# Designing a minibinder for a bacterial N-acetyltransferase

Target, a bacterial N-acetyltransferase: MPNPLTQVTLRGNRVRLEPLSLDHVDGLRLAAADSRETFRYTWVPEPNEADVVRYIESALSAHAAGTALPFATIRTDTETVVGTTRFMSAEYWMSPDGKPSDSMRPNAIEIGSTWLAASAQRTFVNTEAKLLMMSYAFEQLDVDRLFFKTDARNVASRANIERVGAKFEGILRHNMYSSDGANDGYRDSAYYSLLHDEWPAAKVSLLARLRD

Starting binder and first baseline: MSEEEEKELQERFEKFKERFQALVEELKAKGVSPQDIEELNSLYREFDEDLQQALQQRHRRSPERLRRLLERLFEVYWEEMQELAEEFLEKAK

The predicted pose of the binder on its target:
Amino acid sequence: MPNPLTQVTLRGNRVRLEPLSLDHVDGLRLAAADSRETFRYTWVPEPNEADVVRYIESALSAHAAGTALPFATIRTDTETVVGTTRFMSAEYWMSPDGKPSDSMRPNAIEIGSTWLAASAQRTFVNTEAKLLMMSYAFEQLDVDRLFFKTDARNVASRANIERVGAKFEGILRHNMYSSDGANDGYRDSAYYSLLHDEWPAAKVSLLARLRD
Amino acid sequence: MSEEEEKELQERFEKFKERFQALVEELKAKGVSPQDIEELNSLYREFDEDLQQALQQRHRRSPERLRRLLERLFEVYWEEMQELAEEFLEKAK
Repeated sequence: MPNPLTQVTLRGNRVRLEPLSLDHVDGLRLAAADSRETFRYTWVPEPNEADVVRYIESALSAHAAGTALPFATIRTDTETVVGTTRFMSAEYWMSPDGKPSDSMRPNAIEIGSTWLAASAQRTFVNTEAKLLMMSYAFEQLDVDRLFFKTDARNVASRANIERVGAKFEGILRHNMYSSDGANDGYRDSAYYSLLHDEWPAAKVSLLARLRD
Repeated sequence: MSEEEEKELQERFEKFKERFQALVEELKAKGVSPQDIEELNSLYREFDEDLQQALQQRHRRSPERLRRLLERLFEVYWEEMQELAEEFLEKAK
């Protein structure tokens, strides 16, 4: 079955999202080493070649399975890999008449598995990366629903998700394993979503933030 | 999309374009810098690109979903253009 999540490079003014590949091993290793204190709630590979290769190969396996599209996040002013993000958890809904869609596009998709080197956090990088991915999801893939999840304890991530205009849906208990072993090893995840007709307002807001 | 709806959309687009052009000319006359004017023009190009893309992909949407998308595009871009213009006018004083 063809993979509907075809690799693509997303190009912005100061950020580029390239299809993740083994060419990014050294860049991601350095990004993962920048500071480890900011990665409490996210699985980030240890900053050595073997663990980074395994991380990339796992992401590429999810892509081959048709459920993810992983990217390396690059600052174009320095041509530096500063992290990674991905489309994931793609959903294809059965039509009311029981026939699958002919378009081979997902109805819903998640942006997730996002981490940035500490030096790239709280800069334009995350905002522009979100603009690029959300534009692609709503304007090229024409999804009905875009969603995000994060550890319910991760106040910074929840605030970032709210700032892109996504609306809180709830907390799923024992949604996955916690990355830090807290909560008896389980993660409760806060879920947020944005719907297709909500995207124009979110886009204009992101554009305004990038102007500053 | 019916012939009447297409004509109404074209009329709305032309009015929007005229209003934007008038806004740009007002800002120029009041001394807003060429760099700030270019920022407004860039925002108009974003609007135009989004509008054209929505129309190119109209076969993928119900007529109701398309109408809602188009209305949101006109509304939110105009609001941002006005806010930016107000900012630039204050800067030029």

All structures and binding changes described here are computed predictions, not experimental observations.

## Variant 1: R61->N

What happens when asparagine replaces the binder's loop arginine?

Result: It ranks lower and is dropped. Neither version has a reliable placement on the target, so contacts cannot explain why.

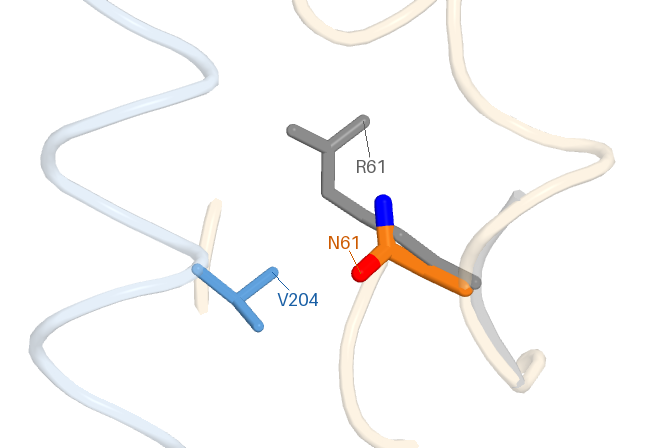
R61->N and target V204, with the old binder laid onto the new pose (old side chain gray, new orange, target residues blue). In every panel, a dashed line is a polar contact in that particular model; the text follows the consensus of the predictions, so the two can differ.

## Variant 2: E80->L

How does leucine compare with glutamate in the binder's third helix?

Result: The mutation is predicted to weaken binding and is discarded. It removes a negative charge, but the pose remains too uncertain to interpret.

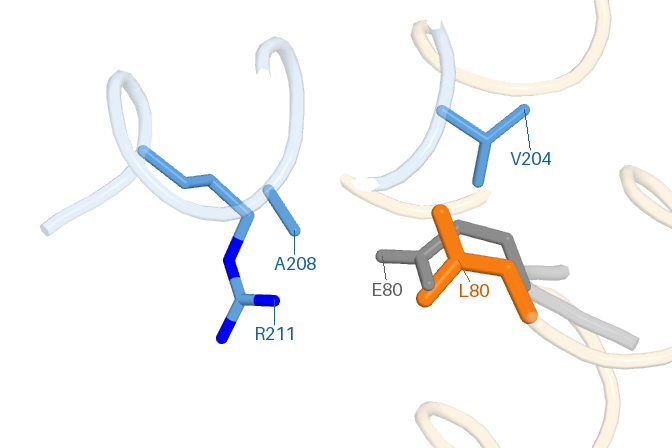
E80->L with target V204, A208 and R211.

## Variant 3: E80->K

What about reversing that charge?

Result: Lysine also comes out behind in the prediction, again without a dependable pose. E80 stays, and its acidic group may matter.

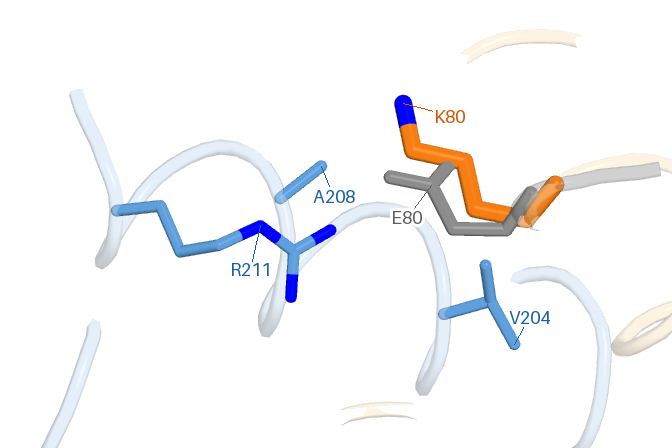
E80->K with target V204, A208 and R211.

## Variant 4: Q53->T

What does a shorter, branched side chain do in the binder's second helix?

Result: The ranking is about level. A credible pose appears, with T53 against target E139, but the baseline is unchanged.

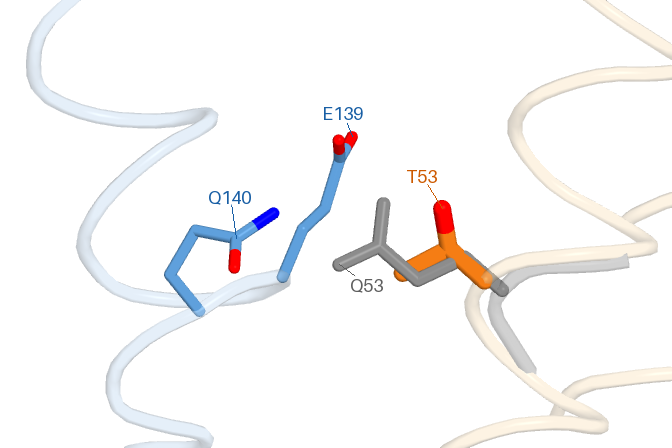
Q53->T with target E139 and Q140.

## Variant 5: L69->Y

How does an aromatic ring fare in helix 3?

Result: It ranks higher and becomes the baseline. The previously uncertain binder now has a defined placement, with Y69 against target H196 and P200. Tyrosine's broad face plausibly suits these two rings better than leucine does.

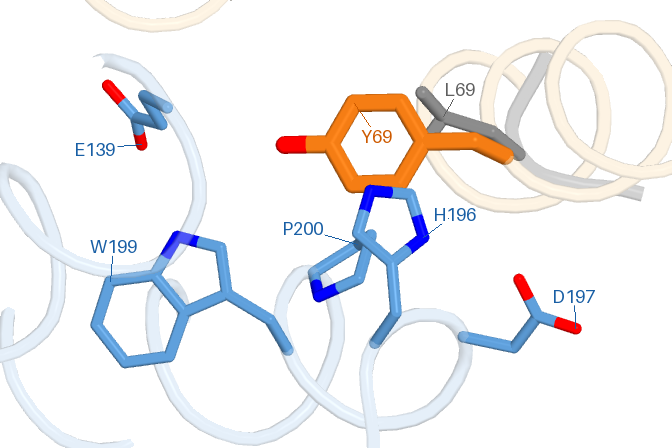
L69->Y with target H196, D197, W199 and P200.

## Variant 6: Y77->T

What follows from shrinking a tyrosine further along helix 3?

Result: Binding is predicted to weaken, so Y77 stays. Its ring rests on target V204, whereas with threonine the whole pose becomes uncertain. This hydrophobic contact probably helps seat the helix.

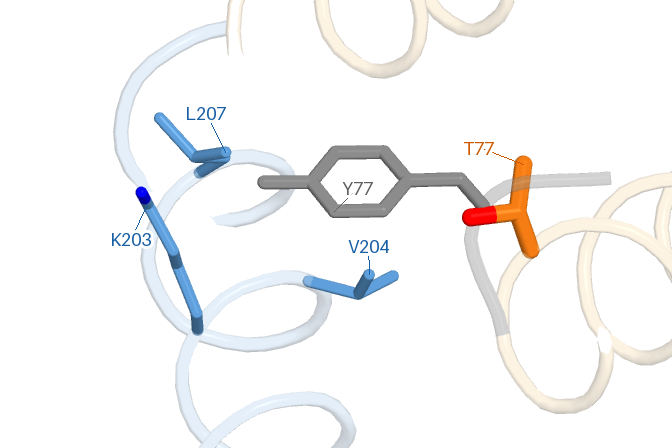
Y77->T with target K203, V204 and L207.

## Variant 7: E46->Y

What does trading a charge for a ring do in helix 2?

Result: The variant comes out far ahead in the prediction and becomes the baseline. E46 forms a salt bridge with target K203 and touches L207; Y46 keeps only the L207 contact. Binder Q53 also gains a hydrogen bond to the backbone of target E139. Covering an exposed leucine with a ring appears to be worth more than the ion pair.

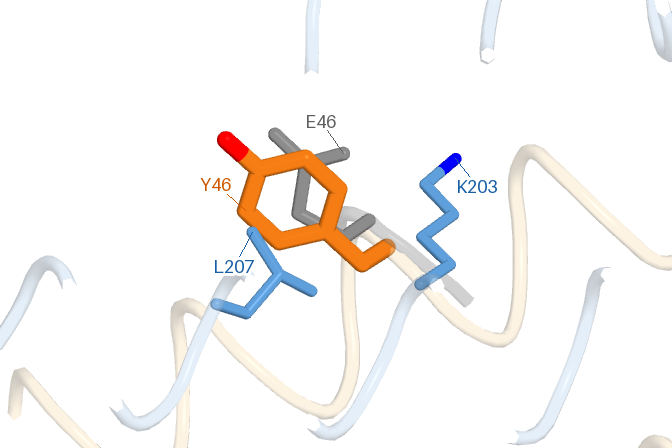
E46->Y with target K203 and L207.

## Variant 8: V76->Q

How does a polar side chain compare with valine in helix 3?

Result: The prediction hardly moves, and V76 stays. Both residues lie against target P200 and A201, suggesting a tolerant position. Binder D50 trades its salt bridge with target K203 for contact with E139.

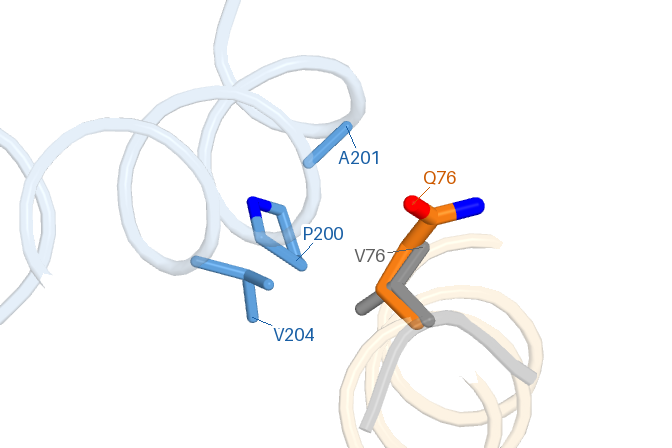
V76->Q with target P200, A201 and V204.

## Variant 9: R61->Y

What happens with tyrosine in the binder's loop?

Result: It ranks lower and is set aside. R61 forms a salt bridge with target D142 and both touches and hydrogen-bonds to H196. Tyrosine retains only the packing against H196. Since asparagine also falls behind here, arginine's charge and reach probably matter.

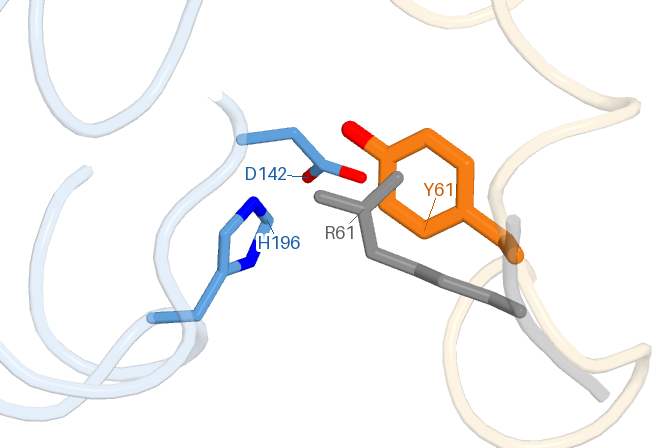
R61->Y with target D142 and H196.

## Variant 10: Y46->E + Q56->E + Q57->L

What do two glutamates and a leucine do to helix 2?

Result: Together they are predicted to weaken binding, and none is kept. Position 46 leaves target L207 for a salt bridge with R211. Position 56 has no lasting target contact either way. L57 lies against target E139 and Q140 but loses glutamine's hydrogen bond to the E139 backbone, as does binder Q53. Variant 7 makes the loss of Y46 a likely contributor, though the effects are not separated here.

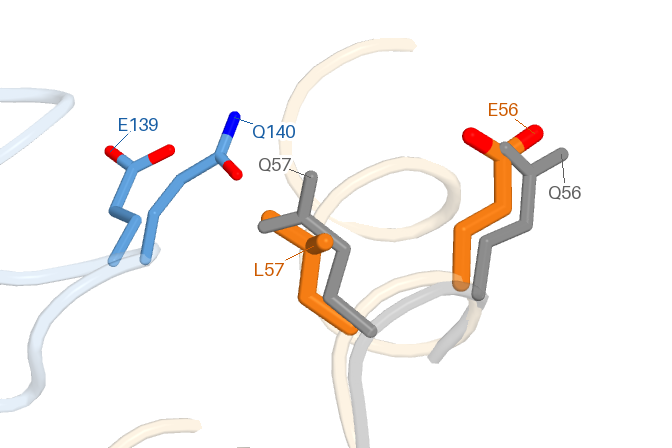
Q57->L and Q56->E with target E139 and Q140, the old binder laid onto the new pose.

## Variant 11: Y69->K

How does lysine compare with the ring at binder position 69?

Result: It comes out behind in the prediction, so Y69 remains. K69 still touches target H196 but leaves P200, and binder R61 loses its hold on H196. New bonds from binder R65 to target D142 and H196 apparently do not compensate. As with leucine, the missing ring may be the reason.

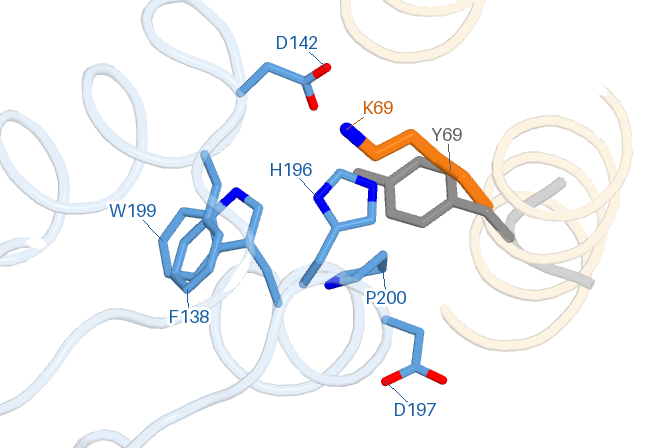
Y69->K with target D142, H196, D197 and P200.

## Variant 12: L84->K

What does a positive charge do late in helix 3?

Result: The variant ranks far lower and is dropped. L84 sits against target R211, while K84 merely grazes D212. Lost packing and repulsion from the arginine are plausible causes.

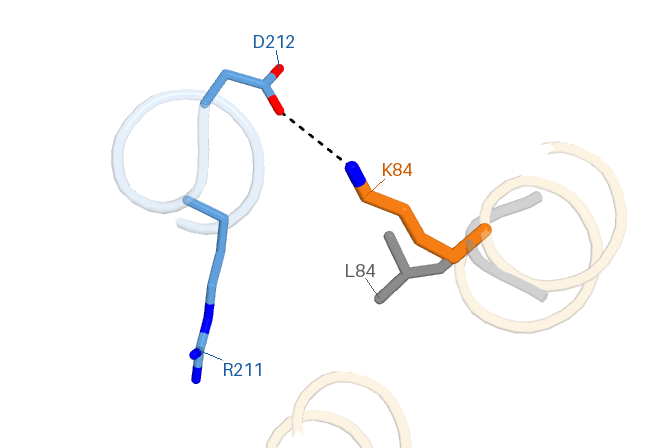
L84->K with target R211 and D212.

## Variant 13: Q53->N

What if this helix 2 amide is one carbon shorter?

Result: The mutation is predicted to strengthen binding and joins the baseline. N53 still touches target E139 but loses the backbone hydrogen bond. Binder D50 gives up its salt bridge with target K203, and binder E49 approaches the like-charged E139. These contacts do not explain the gain.

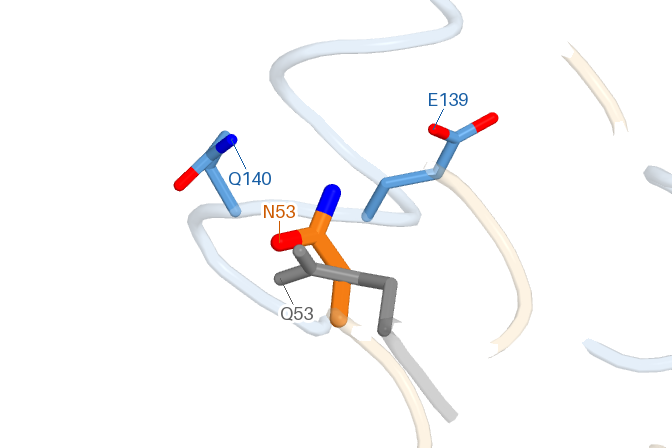
Q53->N with target E139 and Q140.

## Variant 14: F88->I

How does isoleucine compare with phenylalanine near the binder's C-terminus?

Result: The two rank about equally, and F88 stays. Neither engages the target consistently, which may explain the indifference.

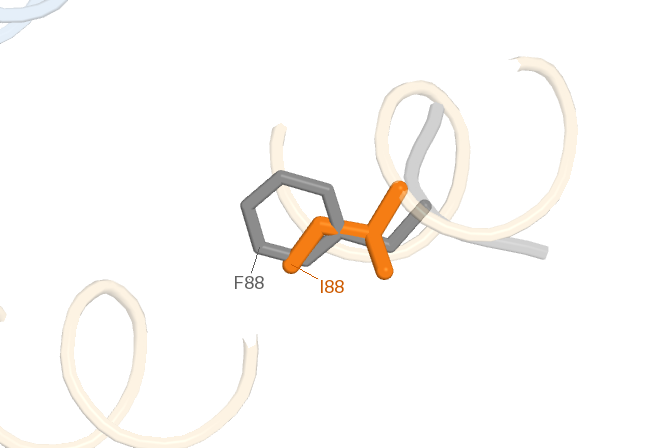
F88->I, with no target residue close enough to draw.

## Variant 15: L9->V

What does a smaller hydrophobic residue do in helix 1?

Result: Predicted binding is essentially unchanged, so L9 remains. Neither residue holds a target contact, and binder R65 loses its salt bridge with target D144 at no evident cost.

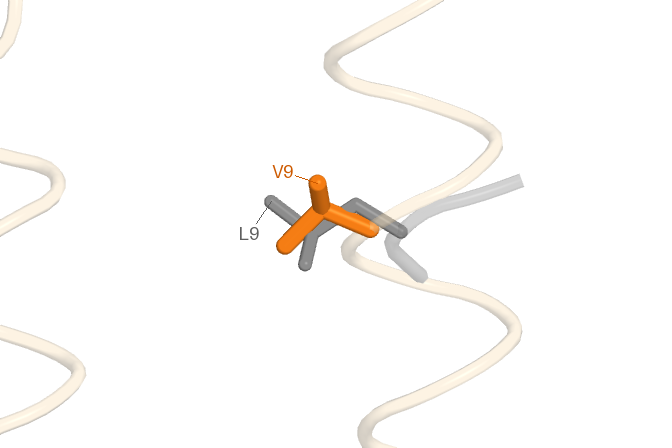
L9->V, with no target residue close enough to draw.

## Variant 16: V76->A

What happens when binder position 76 is trimmed to a methyl group?

Result: It ranks about the same and is not adopted. Valine touches target A201 and V204 in this baseline; alanine touches P200 and A201. As with glutamine, size seems to matter little.

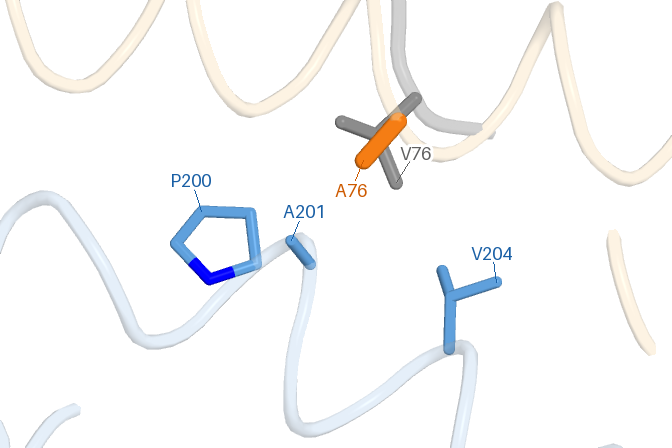
V76->A with target P200, A201 and V204.

## Variant 17: Q57->K + R65->K + V76->A

How does that alanine fare alongside lysines in helices 2 and 3?

Result: The combination ranks higher, and all three mutations are kept. Position 57 leaves target D142 and only brushes E139 and Q140, while K65 lacks arginine's salt bridge with target D144. A76 adds target P200 to valine's contacts with A201 and V204. Binder D50 regains its salt bridge with target K203, and binder E49 moves away from target E139. Better charge pairing may help, but no single mutation can be credited, and alanine alone is neutral.

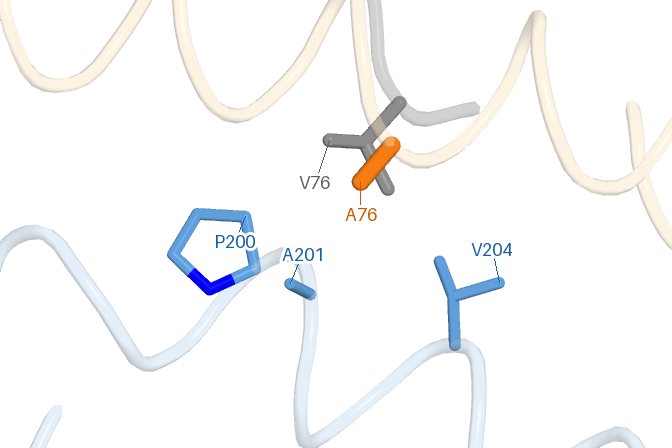
V76->A with target P200, A201 and V204.

## The best design

Variant 17 is the overall best, carrying E46->Y + Q53->N + Q57->K + R65->K + L69->Y + V76->A. It ranks far above the starting binder and has a confidently predicted interface.

Final sequence: MSEEEEKELQERFEKFKERFQALVEELKAKGVSPQDIEELNSLYRYFDEDLQNALQKRHRRSPEKLRRYLERLFEAYWEEMQELAEEFLEKAK

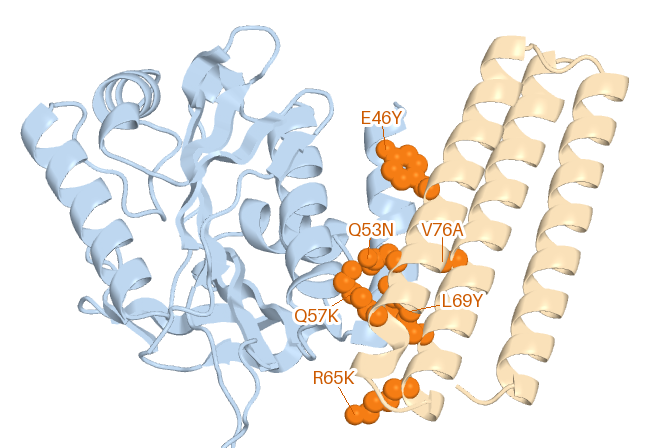
The final complex, with the target pale blue, the binder pale orange and side chains that differ from the start as orange spheres.

## What this target wants from a binder

The predictions favor aromatic cover along the target's helical stretch from H196 to R211: binder Y69 on H196 and P200, Y77 on V204, and Y46 on L207. They also favor an uncharged, hydrophobic L84 against target R211. Binder L73 and A76 fill in around target P200, with position 76 tolerating alanine, valine or glutamine.

Complementary charges surround this patch. Binder R61 reaches the target's acidic loop at D142 and D144 and hydrogen-bonds to H196, so a long, basic side chain is favored there. Binder R68 pairs with target D197, D50 with K203, and E39 and E87 with R211, although those four binder positions are untested. Glutamate is preferred at binder position 80, and asparagine over glutamine at 53, for reasons the contacts leave open.

The predictions argue against replacing the interface tyrosines with small or charged residues, removing R61, or putting lysine at binder position 80 or 84 near target R211. An extra salt bridge does not by itself promise a higher rank, especially when it costs aromatic packing.